# Side-chain variants of a minibinder against a Hypocreaceae integral membrane protein

The target was an integral membrane protein from Hypocreaceae.

Target sequence: MSSKSTIPKSLIPALSTSLNVGMALGAWITVLPFANPAYPGPAVAIWFRDFFKPGFIGITSLSAVTIASGIRAAWLRQSSSALPPPPSGSGSGSSSAEQGHQEAKAKKASRWAIAGLVFTLVHFGFGNSVLAIMDKNLSAPELAQGQMAGWIQLHTVRTLTTDVPAWLCFVAALLTEL

Starting binder sequence: LNLSGGESSFLFFFFLDEAYDFMMDELERYQRLKKRVADDGDEEAKEEAEKVYPVLIILFSLF

Backbone model:
Amino acid sequence: MSSKSTIPKSLIPALSTSLNVGMALGAWITVLPFANPAYPGPAVAIWFRDFFKPGFIGITSLSAVTIASGIRAAWLRQSSSALPPPPSGSGSGSSSAEQGHQEAKAKKASRWAIAGLVFTLVHFGFGNSVLAIMDKNLSAPELAQGQMAGWIQLHTVRTLTTDVPAWLCFVAALLTEL
Amino acid sequence: LNLSGGESSFLFFFFLDEAYDFMMDELERYQRLKKRVADDGDEEAKEEAEKVYPVLIILFSLF
């Protein structure tokens, strides 16, 4: 148990990105069977449309939490580091080295949080690919099983290059704060 | 963080539910516009589809 009573600023984005990665794994497991061509394509297309809505709501909600709390974690530490030093003697003499150690720690945690935010935002660079899958599921539903295989590919790449790195960055920020 | 209670949470999820419905309605309209272009060579439908497409990319990037 921490000897300090303050909650680390990176706790919330570390938790929300953990849930996001968990949801990404759940989505991967859920969608993967529907790439099997033995399923009727039109039924797969309808299923994916209905699957998409709770995923949209869930991922958008978690991403909003991650971005808002991540900015708070990154910005507040940078603002503290940017403040002018207090007049000489306002900190105790023994706390000068401790202030230096705590400032370096906060700066390192802020750099991890900024990296986490960048990876979180890169996730939204895949909208063109997601739209293409949904467009094709509606226009050629008999081929939806192939589009599910394509979605698995897209989802795997996006998760590994954005969501997992974002999660690891916010965990690193949290561990730096502890 | 917005920890202000159930009313803010209801409004946010209601907004996302409405945004999803709007997203799917716009995709259906985009499909109809593309069909008019393919069937009739409708240049007005093509111009309108080109206006709708970036809105769809933004919306579908949210998931």

Nothing was measured at the bench; all structures and effects on binding were computed.

## Step 1: Y20T

Y20, in the binder's first helix, lay against target F52, K53 and F56 and hydrogen-bonded to the backbone of target R49. Y20T rendered the binder less potent in the prediction and was dropped. Threonine kept the packing partners but lost the hydrogen bond, probably because its hydroxyl could not reach as far as that of tyrosine.

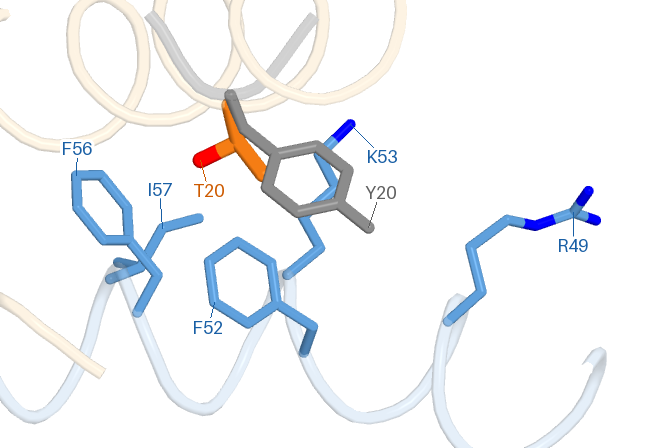
Y20T is shown with the old side chain in gray, the new one in orange, and target R49, F52, K53, F56 and I57 in blue. In every panel, a dashed line is a polar contact in that particular model; some don't hold up in repeat predictions, and the text doesn't count them.

## Step 2: D17F+L56Y+F63M

Binder D17 formed a salt bridge with target K53, and L56, in the binder's second helix, touched target L131. The binder's terminal F63 nestled among target F51, F52, G55, F56 and I59. The D17F+L56Y+F63M variant looked like a far worse binder in the model than the parent sequence, the best design so far. It could not be placed reliably on the target and was discarded, with no single mutation identifiable as the cause.

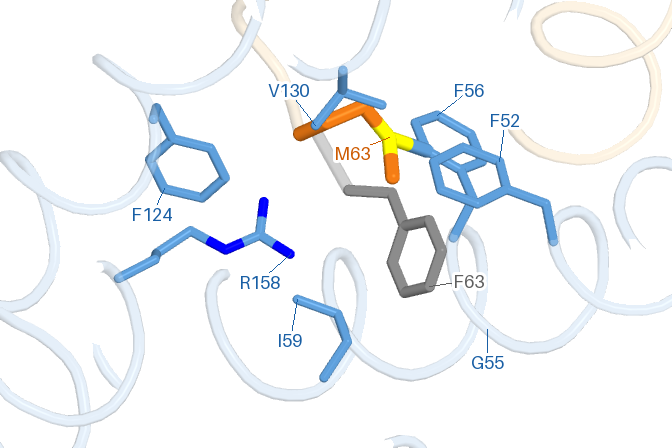
F63M is shown with target F52, G55, F56, I59, F124, V130 and R158.

## Step 3: K34Q

Binder K34, late in the first helix, paired its charge with target D135. The model indicated that K34Q left the interface about as strong as before. Glutamine made no lasting contact, which suggested that the salt bridge contributed little, as is common where water competes for the charges. The parent sequence kept K34.

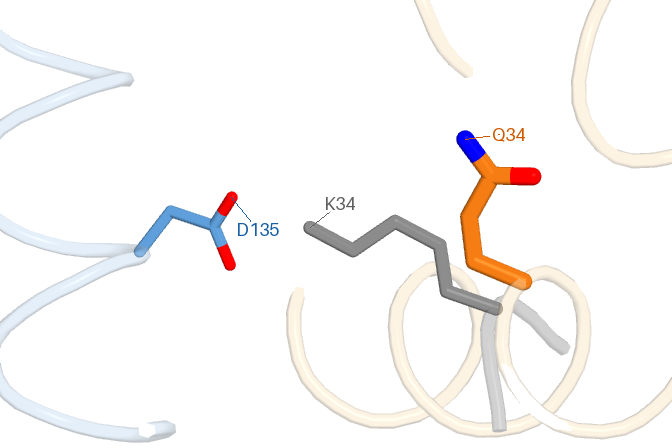
K34Q is shown beside target D135.

## Step 4: Y30W

Y30, in the binder's first helix, only grazed target D135. Y30W brought a gain in predicted affinity and entered the parent sequence. Tryptophan rested against both L131 and D135 of the target. Its larger ring system probably spanned a gap that tyrosine had left open, covering the nonpolar leucine.

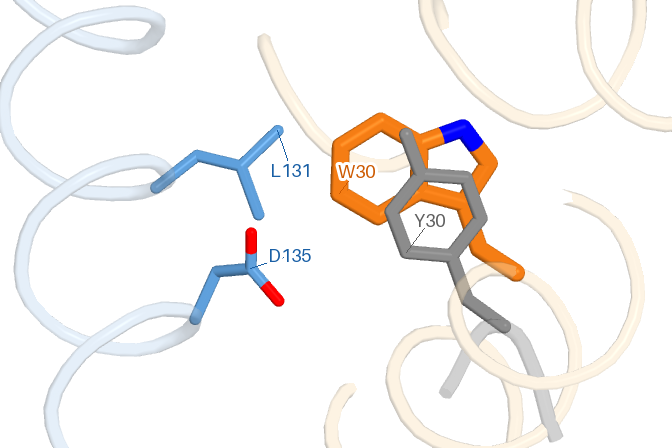
Y30W is shown with target L131 and D135.

## Step 5: F12E

Binder F12, early in the first helix, leaned on target S61. F12E rendered the modelled binder neither more nor less potent and was not adopted. Glutamate scarcely reached that serine, and the backbone of binder L62 lost its hydrogen bond to target T60. Tolerance of so different a side chain suggested that the ring supplied little binding energy.

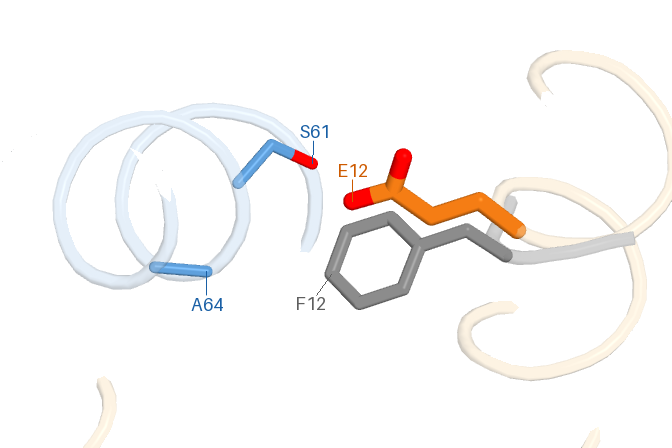
F12E is shown near target S61 and A64.

## Step 6: A19Y

The small A19 of the binder's first helix made only glancing contact with target F56. The A19Y variant looked like a far worse binder than the parent sequence in the prediction, and alanine stayed. Tyrosine did press against target F56, but binder M23 lost that same partner, and binder F63 lost target I59. The bulky, rigid ring may have made its contact by displacing existing packing.

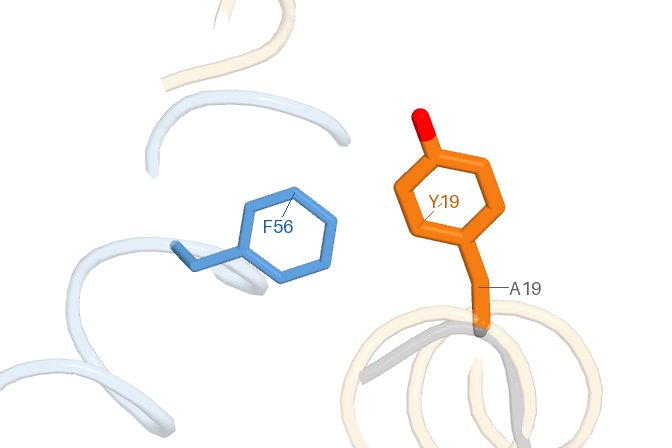
A19Y is shown beside target F56.

## Step 7: F63L

Binder F63 occupied the pocket formed by target F51, F52, G55, F56 and I59, its backbone hydrogen-bonded to target R158. According to the model, F63L weakened the interface, so it was set aside. Leucine kept the hydrogen bond and touched target F52, F56 and V130, but no longer F51, G55 or I59. A flat aromatic ring seemed to fill this largely nonpolar pocket better than a shorter, branched chain.

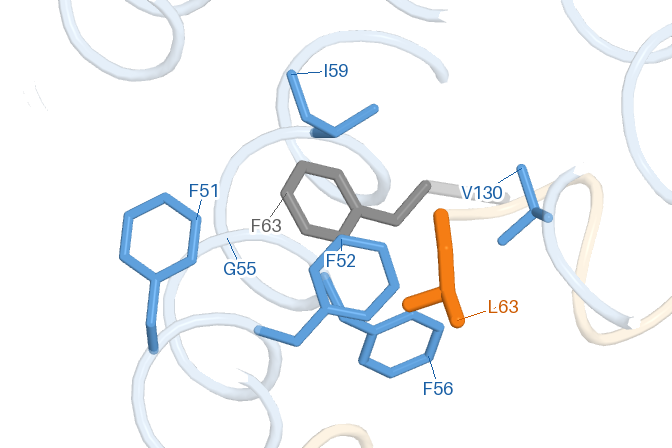
F63L is shown among target F51, F52, G55, F56, I59 and V130.

## Step 8: W30Y+L59R+F63D

Binder W30 covered target L131 and D135, binder L59 in the second helix brushed target F56, and binder F63 filled its pocket. W30Y+L59R+F63D gave a large loss of predicted affinity and was not kept. No dependable bound arrangement emerged. Besides undoing the gain of step 4, the variant put charges beside nonpolar target surface, where shedding their water would probably be costly. These effects could not be separated.

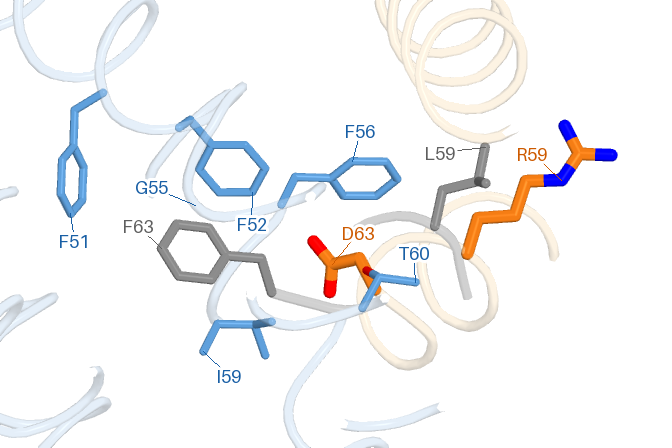
F63D and L59R are overlaid on the earlier design's pose, with target F51, F52, G55, F56, I59 and T60.

## Step 9: Q31N

Q31, in the binder's first helix, hydrogen-bonded to both the side chain and the backbone of target D135. Q31N was predicted to render the binder less potent, and glutamine remained. Asparagine held the side-chain bond and touched target L138, but lost the backbone bond. Being one methylene shorter, it probably could not satisfy both partners at once.

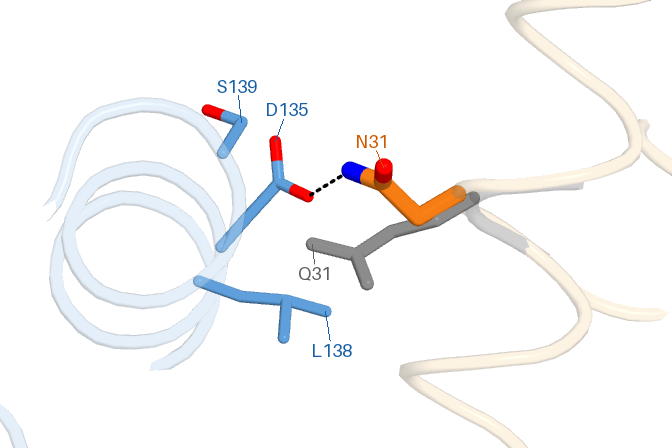
Q31N is shown with target D135, L138 and S139.

## Step 10: Q31K

Q31K replaced the same glutamine, bonded to target D135, with a longer, positively charged residue. In the model, this variant looked like a worse binder than the parent sequence and was dropped. Lysine formed a salt bridge with target D135, touched target L138 and hydrogen-bonded to target S139. Like asparagine, however, it lacked the bond to the target backbone, which may have mattered more than these additions.

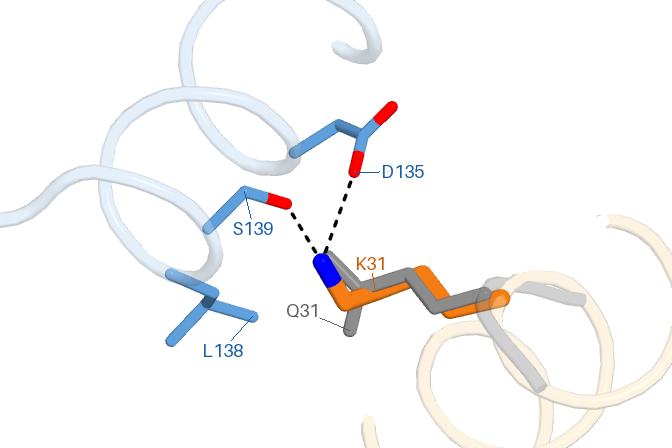
Q31K is shown with target D135, L138 and S139.

## Step 11: L56Y

L56Y was next made alone, at the binder's second-helix position that rested on target L131. The model indicated that it greatly weakened the interface, and leucine was retained. With no trustworthy placement of the binder, contacts could not explain the loss, though the ring may have been too large for the site. This mutation could by itself have accounted for step 2, without clearing the other two.

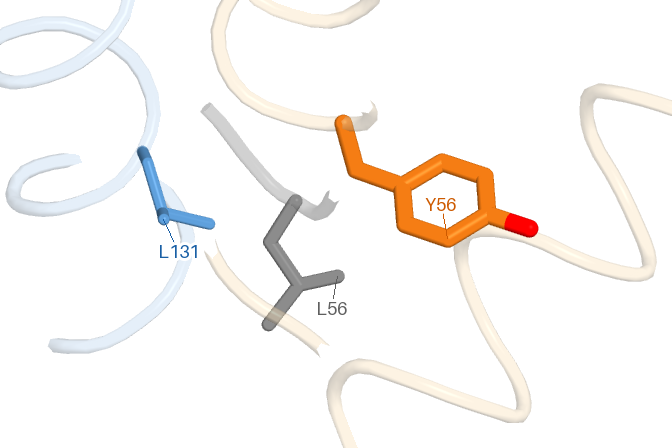
L56Y is shown beside target L131.

## Step 12: W30F

Binder W30 lay across target L131 and D135. W30F led to a loss of predicted affinity, so tryptophan stayed. Phenylalanine made only faint contact with target D135, much as the original tyrosine had. Aromatic character alone thus seemed insufficient, and the reach of the indole to target L131 was the likely advantage.

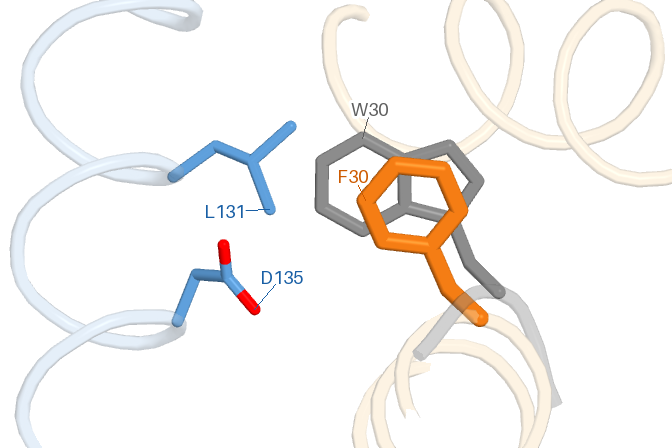
W30F is shown with target L131 and D135.

## Step 13: F63Y

F63Y added a hydroxyl to the binder's terminal ring, which sat among target F51, F52, G55, F56 and I59. The mutation rendered the binder more potent in the prediction and joined Y30W in the parent sequence. Tyrosine preserved most of the ring contacts, while its backbone hydrogen bond moved from target R158 to target H123. The terminus may have settled more favorably, since no bond to the new hydroxyl appeared that would explain the gain.

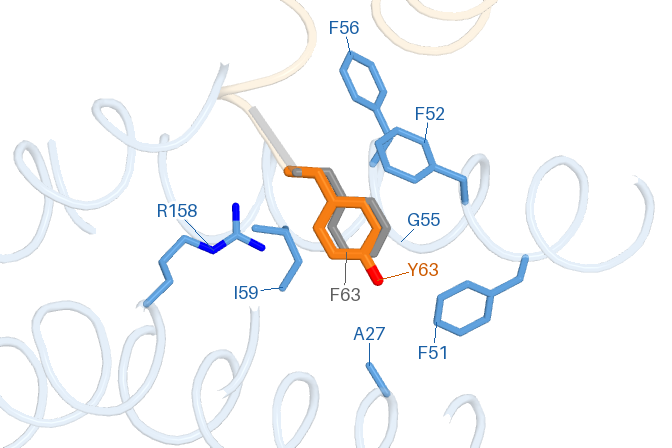
F63Y is shown among target A27, F51, F52, G55, F56, I59 and R158.

## Step 14: F12Y+L56G+F60V

Binder F12 touched target S61, binder L56 touched target L131, and binder F60, in the second helix, lay against target F52, V130, L131 and M134. The F12Y+L56G+F60V variant looked like a far worse binder than the parent sequence when modelled, and was rejected. Its position on the target was uncertain. Glycine and valine probably removed central hydrophobic bulk and destabilized the helix, although none of these mutations was examined alone.

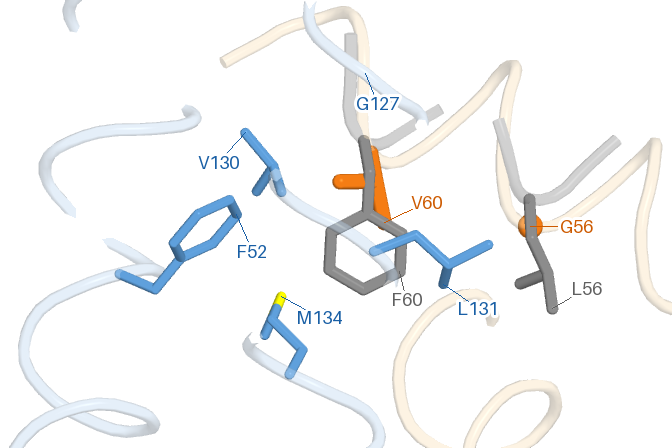
F60V and L56G are shown with target F52, G127, V130, L131 and M134.

## Step 15: L56F

L56F exchanged the binder leucine next to target L131 for a wholly nonpolar ring. By the model's account it weakened the interface severely, and the parent sequence stood. Phenylalanine still met target L131, but binder M23 lost target F52 and binder L27 lost target D135. Since tyrosine had also fared badly here, ring size and shape were likelier causes than polarity.

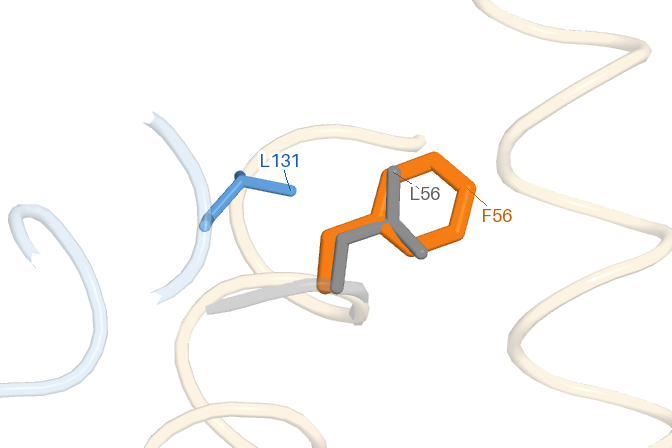
L56F is shown beside target L131.

## Step 16: A19L+V52A+I57V

Binder A19 and V52, in the first and second helices respectively, had no persistent target contact, while binder I57 touched target G127, N128 and L131. A19L+V52A+I57V produced a gain in predicted affinity, and all three mutations were carried forward. Binder L19 reached target F56, binder A52 stayed off the target, and binder V57 retained target G127 and N128. Unlike tyrosine in step 6, leucine engaged target F56 without dislodging binder M23. That was a plausible source of the gain, but no variant isolated it.

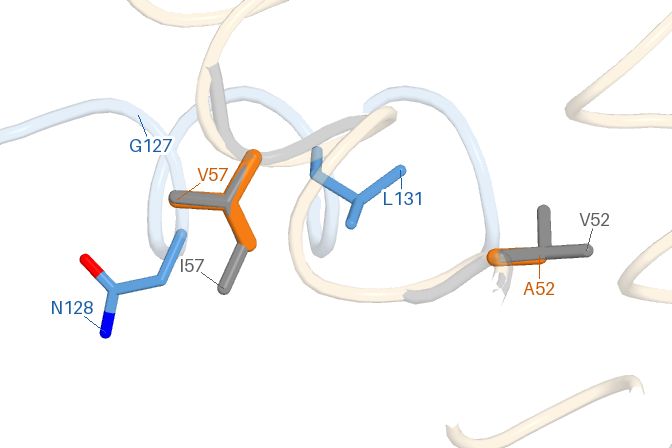
I57V and V52A are shown with target G127, N128 and L131.

## Step 17: G5P+D17E+K51E

Binder G5, in the first helix, and K51, in the second, made no stable contact with the target, whereas binder D17 paired with target K53. The model indicated that G5P+D17E+K51E left the strength of the interface about the same, and the set was not adopted. Binder P5 and E51 found no partners. Binder E17 kept the salt bridge and touched target I57, but binder D21 lost its own bridge to target K53, so the changes may have cancelled.

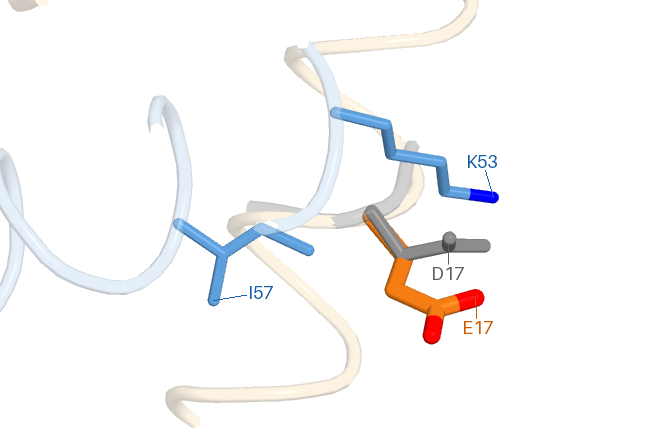
D17E is shown with target K53 and I57.

## The resulting design: A19L+Y30W+V52A+I57V+F63Y

The variant from step 16 was the best of the series. It was predicted to bind far better than the starting design, and its interface was modelled with confidence.

Final binder sequence: LNLSGGESSFLFFFFLDELYDFMMDELERWQRLKKRVADDGDEEAKEEAEKAYPVLVILFSLY

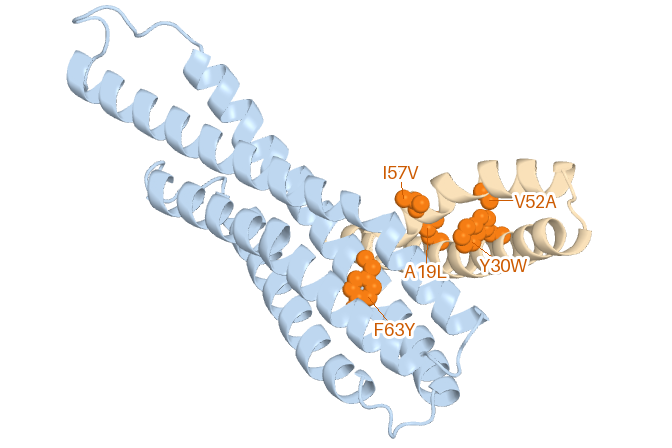
The whole final complex is shown with the target in pale blue, the binder in pale orange, and side chains that differ from the start as orange spheres.

## What the predictions favored

The predictions favored closely fitted nonpolar side chains over target F52, F56, L131 and M134. At binder position 63 this meant an aromatic ring, preferably tyrosine. Position 30 did best with the reach of tryptophan, and position 56 with leucine. Binder F60 lay centrally in this surface, and L19 accompanied a gain alongside A52 and V57, though the evidence for these came only from combined mutations. Binder M23, M24, L27 and L62 also lined the interface but were never varied.

Among polar contacts, the model preferred side chains able to hydrogen-bond to the target backbone, namely binder Y20 to target R49 and binder Q31 to target D135. The salt bridge of binder K34 and the ring of binder F12 appeared dispensable.

The changes to avoid in the binder were aromatic rings at position 56, tyrosine at 19, lysine at 31, and shorter side chains at 20, 30, 31 or 63. Less certainly, the predictions also disfavored charges at 59 and 63 and loss of bulk at 56 and 60. A new contact seemed to help only when the packing and backbone hydrogen bonding around it were largely preserved.